# Tuning a nanobody against a GIY-YIG nuclease family protein

The target, a GIY-YIG nuclease family protein from unclassified Colwelliaceae: MINCAVYILTNKKHGTLYIGATRDLPRRIDQHHLQAIDCFTSKYNLRTLVYYQLCDHFYVALTREKQLKNWRRQWKINLIEEDNPDWLDLSSHFA

The starting nanobody: QVQLQESGGGTVQPGGSLKLSCSAAPEIASSIRIMGWFRQAPGQEREFVAGIVLRLGHTYYADSVKGRFTISRDNAMNAVYLQMNSVKAEDTAVYYCAARKNVLKSRTPSEYDYWGQGTQVTVSS

Folding the sequences together gives this model.
Amino acid sequence: MINCAVYILTNKKHGTLYIGATRDLPRRIDQHHLQAIDCFTSKYNLRTLVYYQLCDHFYVALTREKQLKNWRRQWKINLIEEDNPDWLDLSSHFA
Amino acid sequence: QVQLQESGGGTVQPGGSLKLSCSAAPEIASSIRIMGWFRQAPGQEREFVAGIVLRLGHTYYADSVKGRFTISRDNAMNAVYLQMNSVKAEDTAVYYCAARKNVLKSRTPSEYDYWGQGTQVTVSS
């Protein structure tokens, strides 16, 4: 099962964006929901998963994460809205 | 006008393998978010088999096929495949390709926007 991913969390539609990479997306999302692993995402209540890209290898996810962190905010919004125009919480994909 | 086209159906022995394919017509490719497979045996309701969130890569399966069937997508994201391994007599059905505009997954036929004509898979010894 492919679980490596780059992902984007937010607190509301067009809110604060957090970009991360992980070897195990389902587990990482659970950790964010419990607010157990990152002071920044906990402080800003960044729990809504609005985008992800599953990758065969972790190094691909890391490379993509670095790319996305350098993108303009509007480009990140366009990426999210390409598949998720309503900013629906995609964590249900892993429930 | 055919919007989803299945291929690959046929007869296979129990324990064997078969690969189904489905392609999406260009006019719907940009609007669909999920492609998947349903099946219908005679006298039964259409049931979910497998689905994939095309651009995000998440796959999901009916419990009855987990570990035996694998859904995958082509690089252009306008075709999907169903690899059927270790097939059983109860896998005999017409298999339908389906596509959904919404990115949230669903196992419910009425929530899918586009359908293929179906391809027969027959498992017989």
């Amino acid at each position: 099962m492919i679980n490596c991913a780059v992902y984007i969390l937010t607190n509301k539609k067009h809110g604060t964006l957090y970009i991360g990479a992980t070897r195990d997306l389902p587990r990482r999302i659970d950790q964010h929901h419990l607010q157990a692993i990152d002071c920044f995402t906990s402080k800003y209540n960044l729990r809504t998963l609005v985008y992800y890209q599953l990758c065969d290898h972790f190094y691909v996810a890391l490379t993509r994460e670095k790319q996305l962190k350098n993108w303009r905010r509007q480009w990140k919004i366009n990426l999210i809205e390409e598949d998720n125009p309503d900013w629906l919480d995609l964590s249900s994909h892993f429930a | 006008q055919v919007q989803l086209q299945e291929s690959g159906g046929g007869t296979v022995q129990p324990g064997g393998s078969l690969k189904l394919s489905c392609s999406a017509a260009p006019e719907i490719a940009s609007s669909i978010r999920i492609m998947g497979w349903f099946r219908q045996a005679p006298g039964q309701e259409r049931e979910f088999v497998a689905g994939i969130v095309l651009r995000l890569g998440h796959t999901y399966y009916a419990d009855s096929v987990k570990g035996r069937f694998t859904i995958s997508r082509d690089n252009a994201m306008n075709a999907v495949y169903l690899q059927m391994n270790s097939v059983k007599a109860e896998d005999t059905a017409v298999y339908y390709c389906a596509a959904r505009k919404n990115v949230l997954k669903s196992r419910t036929p009425s929530e899918y926007d586009y359908w293929g004509q179906g391809t027969q898979v027959t498992v017989s010894s």

The target site combines a strand (Y51 to L54), an acidic helical patch (E82, D83), loop residues N84, L88 and D89, and helical residues L90, S92, H93 and F94. The nanobody meets it mainly through CDR2 and CDR3, while R33 in CDR1 forms a salt bridge with target D83. Numbering is sequential along each chain and follows no antibody scheme.

Every structure and effect here is predicted, and none comes from a measurement. Each mutant is built on and compared with the incumbent, the best design so far.

1. R55→P + H58→R. In CDR2, R55 forms salt bridges with target E82 and D83, while H58 rests against target Y52, H93 and F94. The mutant is predicted to bind much more weakly. It has no reliable pose, but losing the charge pairing and an aromatic ring could both hurt.

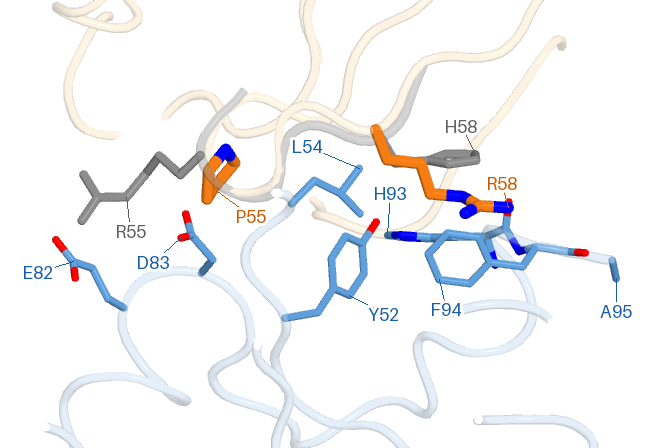
R55→P + H58→R overlaid on the incumbent's pose, with old side chains gray, new ones orange, and target residues including Y52, E82, D83 and H93 blue. Each close-up shows one of several predicted models, with close polar atoms joined by dashes; the text goes by what most predictions agree on, which may be fewer bonds.

2. V103→T + L104→F. In CDR3, V103 touches target N84 and L90, and its backbone hydrogen-bonds to target H93; L104 contacts target L88. The modelled interaction gets weaker, and the placement becomes uncertain. Threonine's hydroxyl or phenylalanine's bulk may suit these leucines poorly.

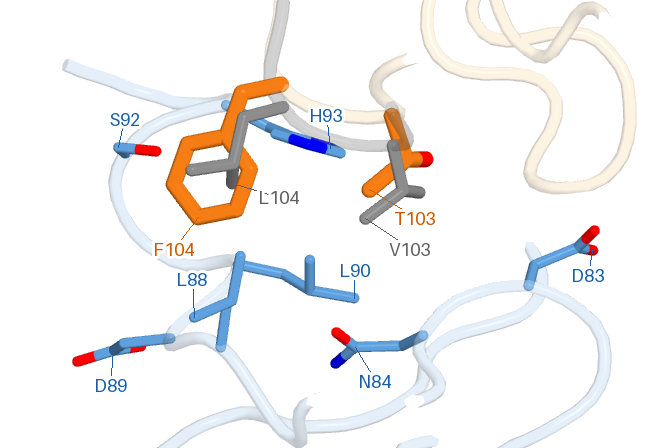
V103→T + L104→F beside target N84, L88, L90 and H93.

3. V53→T + V103→L. V53 in CDR2 leans on target H93, and V103 on target N84 and L90. These substitutions are predicted to be very damaging. No dependable contacts emerge, though both positions may prefer something compact and nonpolar.

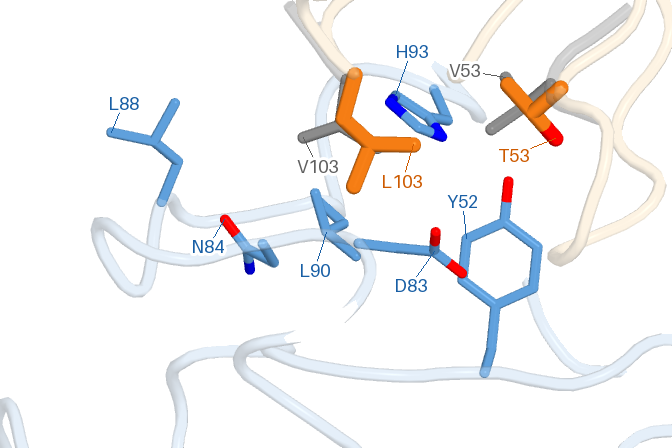
V53→T + V103→L near target N84, L90 and H93.

4. V103→F + L104→Y. Aromatic rings replace the aliphatic side chains facing target N84, L88 and L90. This is predicted to weaken binding greatly. The nanobody finds no convincing position, perhaps because the rings crowd this stretch of CDR3.

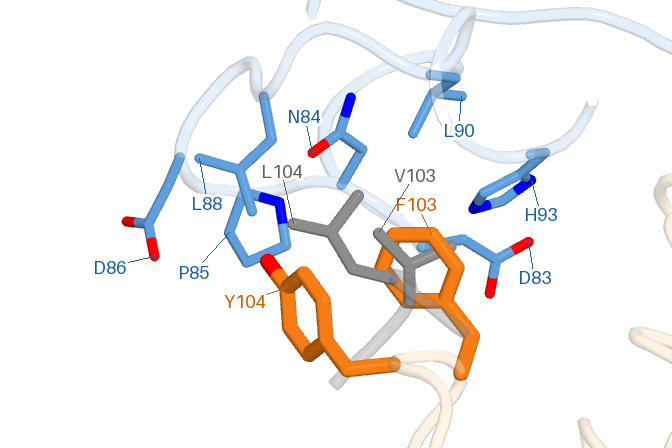
V103→F + L104→Y with target N84, L88 and L90.

5. L56→Q + G57→E. In CDR2, L56 lies against target Y51 and Y52, and G57 grazes target L54. The modelled interaction gets much weaker, with no clear pose. Glutamine may be too polar for the tyrosine rings, and the loop may need glycine's flexibility.

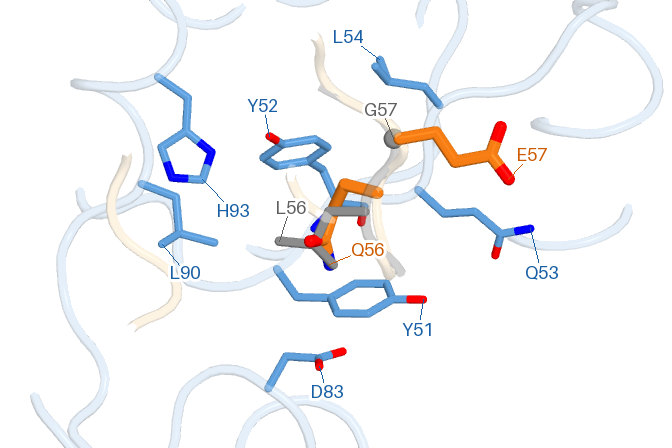
L56→Q + G57→E overlaid on the incumbent's pose near target Y51, Y52 and L54.

6. R55→Y + L56→Q. R55 pairs with target E82 and D83, next to L56 on the target's tyrosines. Much weaker binding is predicted. The new contacts are unresolved, but a second setback involving glutamine suggests that position 56 needs a hydrophobic residue; the bulky tyrosine could also contribute.

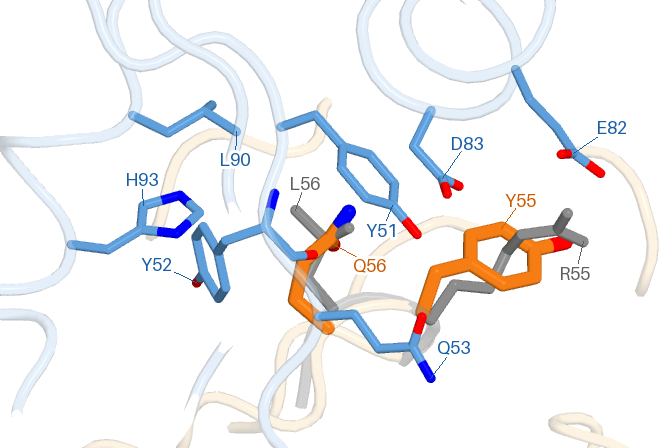
R55→Y + L56→Q overlaid on the incumbent's pose by target Y51, Y52, E82 and D83.

7. N102→D + V103→T. N102 in CDR3 only brushes target L88, while V103 meets target N84 and L90. The pair is predicted to be severely damaging and leaves the pose in doubt. Added negative charge may be unwelcome near an acidic site, and threonine again makes position 103 more polar.

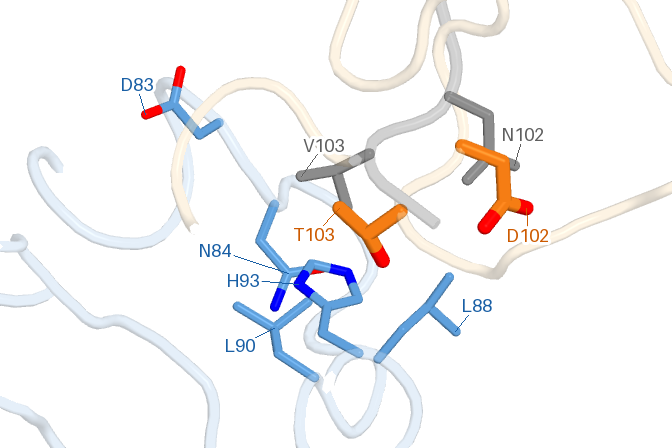
N102→D + V103→T near target D83, N84, L88 and L90.

8. H58→F + N102→S. H58 contacts target Y52, H93 and F94 and hydrogen-bonds to the H93 backbone; N102 skims target L88. This mutant is predicted to bind more tightly and becomes the incumbent. F58 keeps all three ring contacts without the hydrogen bond, S102 stays peripheral, and binder K105 gains a hydrogen bond to the backbone of target A95. Phenylalanine plausibly suits the aromatic cluster better, although serine may share the credit.

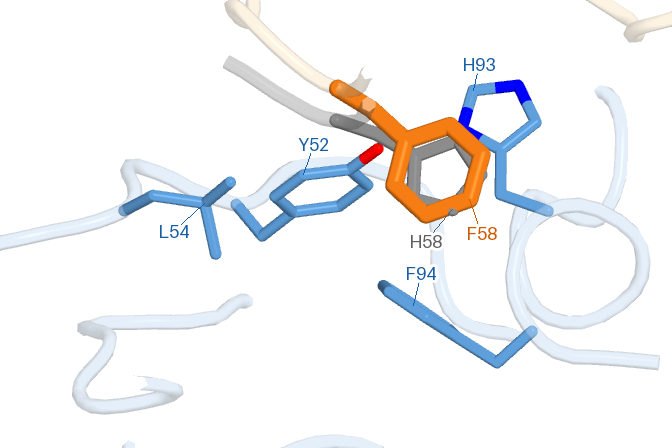
H58→F among target Y52, L54, H93 and F94.

9. K105→P + R107→K. In CDR3, K105 rests on target H93 and hydrogen-bonds to the target backbone at H93 and A95, whereas R107 has no lasting contact. The change is predicted to weaken binding. P105 still touches target H93 but makes no hydrogen bond to it. That loss, or proline's rigidity, may be responsible.

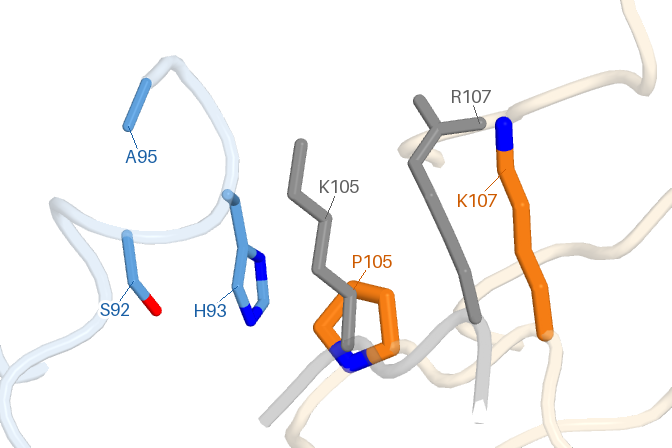
K105→P + R107→K with target S92, H93 and A95.

10. G57→T + L104→F. G57 is just within reach of target L54, and L104 sits on target L88. The modelled interaction gets far weaker, without a trustworthy pose. A branched residue may strain CDR2 where glycine was, and phenylalanine may again be the wrong shape at 104.

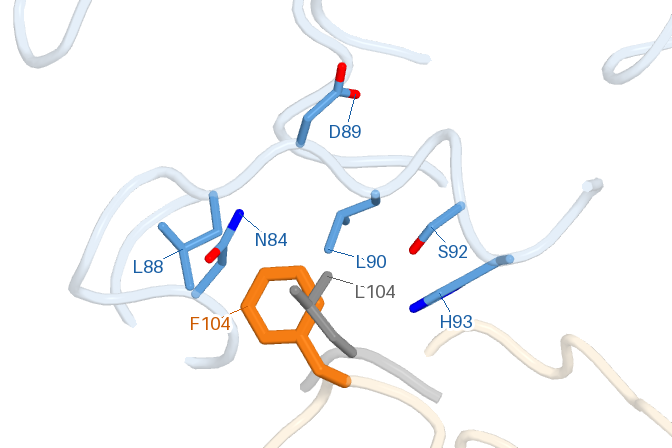
L104→F beside target L88, L90 and H93.

11. G57→Q + L104→P. The same positions, by target L54 and L88, receive an amide and a proline. The mutant is predicted to bind much more weakly and cannot be placed reliably. Both substitutions restrict the backbone, which could distort the loops.

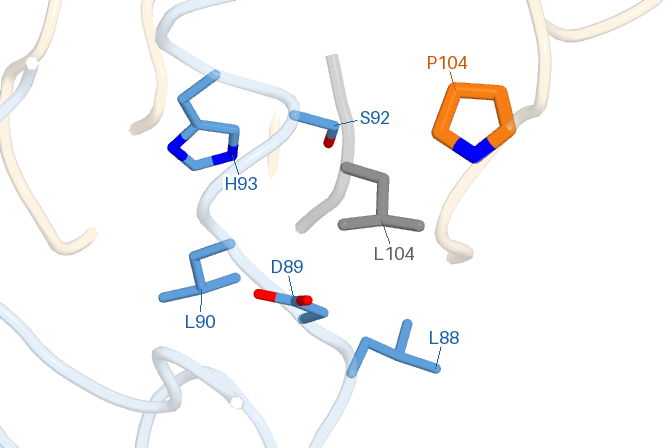
L104→P overlaid on the incumbent's pose near target L88, L90 and H93.

12. R55→N + L56→M. R55 makes salt bridges with target E82 and D83, and L56 at this stage touches target Y52. Together the substitutions are predicted to strengthen binding, and both are carried forward. N55 hydrogen-bonds to target D83 and M56 spans target Y52 and L90, while binder R33 loses its bond to the D83 backbone. The salt bridges at 55 thus appear dispensable here, perhaps offset by the new hydrogen bond and methionine's longer reach.

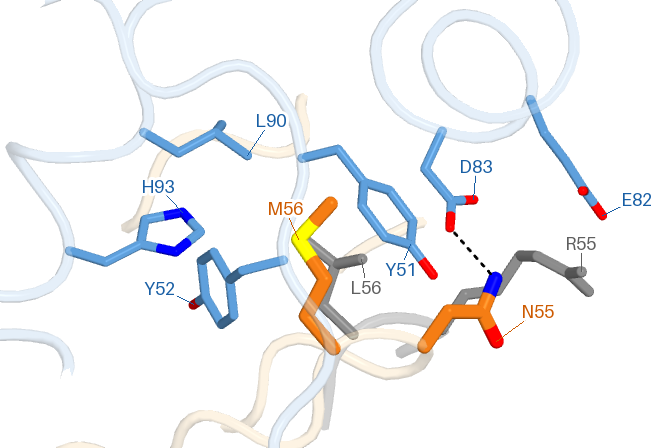
R55→N + L56→M with target Y52, E82, D83 and L90.

13. V53→N + F58→Y. Both old residues touch target H93, and F58 also meets target Y52 and F94. The predicted effect is highly damaging. With no settled pose, one guess is that an amide and a hydroxyl are costly to bury among these rings.

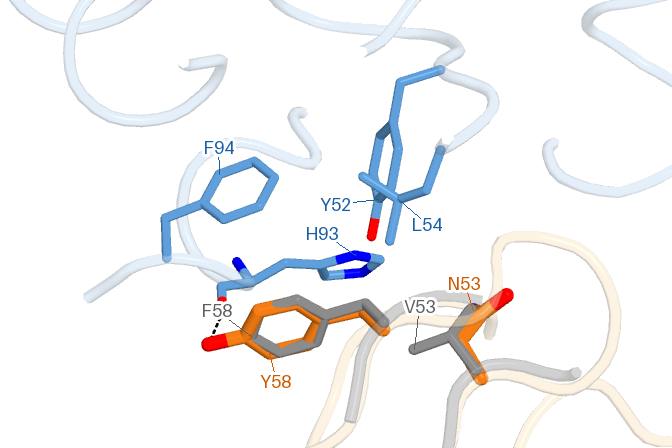
V53→N + F58→Y around target Y52, H93 and F94.

14. M56→L + F58→I. M56 bridges target Y52 and L90, and F58 occupies the target's aromatic cluster. The modelled interaction weakens sharply, leaving the geometry uncertain. Leucine has less reach, and isoleucine probably cannot stand in for a flat ring.

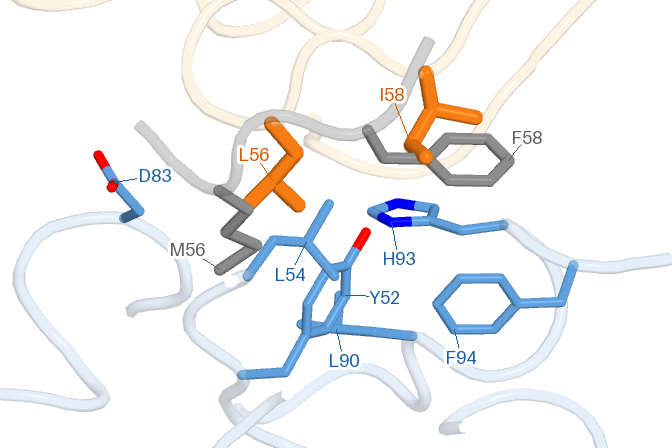
M56→L + F58→I near target Y52, L90, H93 and F94.

15. M56→L + K105→L. M56 contacts target Y52 and L90, while K105 bonds to the target backbone at H93 and A95. This mutant is predicted to bind more weakly. L56 misses target L90, and L105 touches target H93 without a hydrogen bond. Binder F58 loses target Y52, and binder R33 trades its salt bridge with target D83 for a bond to that residue's backbone. The cost may therefore be spread across all three loops.

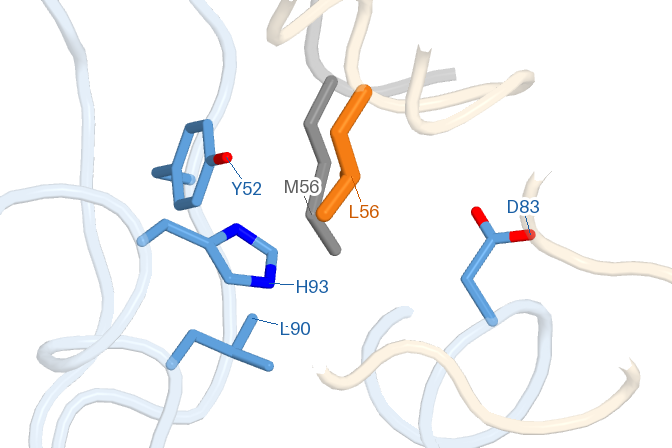
M56→L beside target Y52, D83, L90 and H93.

16. N55→Y + G57→D. N55 hydrogen-bonds to target D83, and G57 lightly touches target L54. The pair is predicted to weaken binding substantially, and no firm pose results. Tyrosine may fit poorly beside D83, and another setback on replacing G57 suggests that glycine matters.

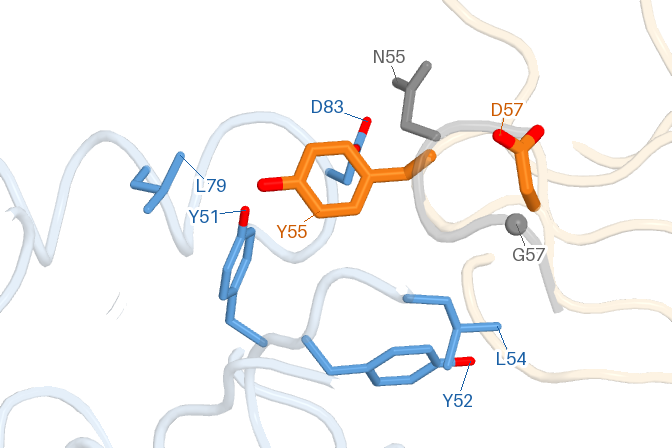
N55→Y + G57→D overlaid on the incumbent's pose by target Y52, L54 and D83.

17. N55→R + V103→Y. Arginine returns opposite target D83, and tyrosine replaces the valine against target N84 and L90. Binding is predicted to be far weaker, with no credible placement. Since earlier incumbents accommodate R55, bulk at 103 is the likelier cause.

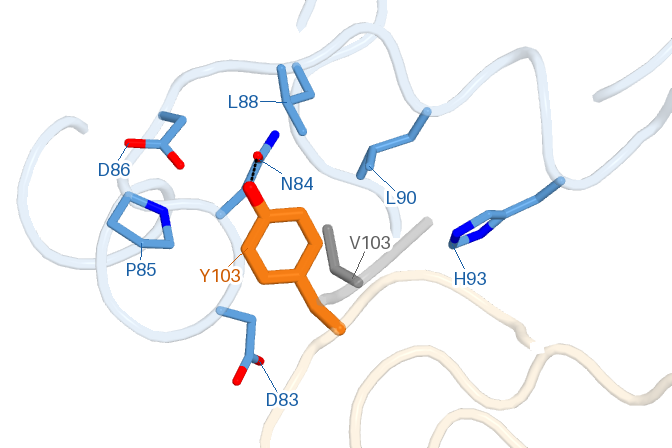
V103→Y near target D83, N84, L90 and H93.

18. K101→L + K105→A. K101 in CDR3 has no persistent target contact, while K105 hydrogen-bonds to target H93 and A95. The combination is predicted to be advantageous and gives a new incumbent. A105 touches target H93 and hydrogen-bonds to it through its own backbone, binder V103 exchanges target L90 for D83, and L101 makes no steady contact. A small residue at 105 may let the loop settle, but the contacts do not fully explain the gain.

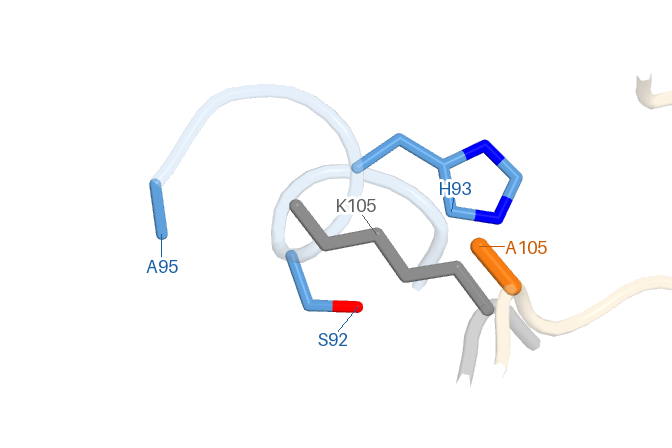
K105→A with target S92, H93 and A95.

Mutant 18 is the best design overall, carrying R55→N + L56→M + H58→F + K101→L + N102→S + K105→A. It is predicted to bind much more tightly than the starting nanobody, with moderate confidence in the modelled interface.

Its sequence: QVQLQESGGGTVQPGGSLKLSCSAAPEIASSIRIMGWFRQAPGQEREFVAGIVLNMGFTYYADSVKGRFTISRDNAMNAVYLQMNSVKAEDTAVYYCAARLSVLASRTPSEYDYWGQGTQVTVSS

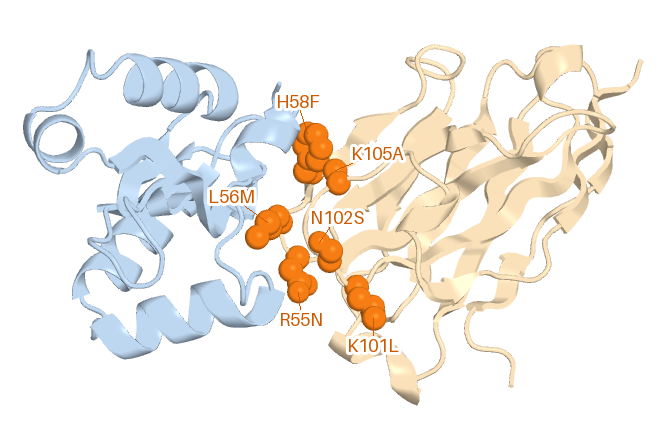
The final complex, with the target pale blue, the binder pale orange, and side chains that differ from the start as orange spheres.

What does this target want? Substitutions always come in pairs here, so single-position preferences are inferences. In CDR2, the predictions favor nonpolar contacts with the target's rings: V53 on H93, F58 against Y52, H93 and F94, and a flexible M56 across Y51, Y52 and L90, with a backbone hydrogen bond to target L54. At the acidic patch, they favor polar partners for target D83, supplied by binder R33 and N55.

In CDR3, they favor aliphatic side chains: a compact V103 against target D83 and N84, L104 on target L88 and L90, and a small A105, with the backbones of 103 and 105 bonding to target H93. They argue against replacing binder G57, adding polarity at 53, 56 or 103, enlarging 103, putting an aromatic ring at 55 or 104, and introducing proline at the interface.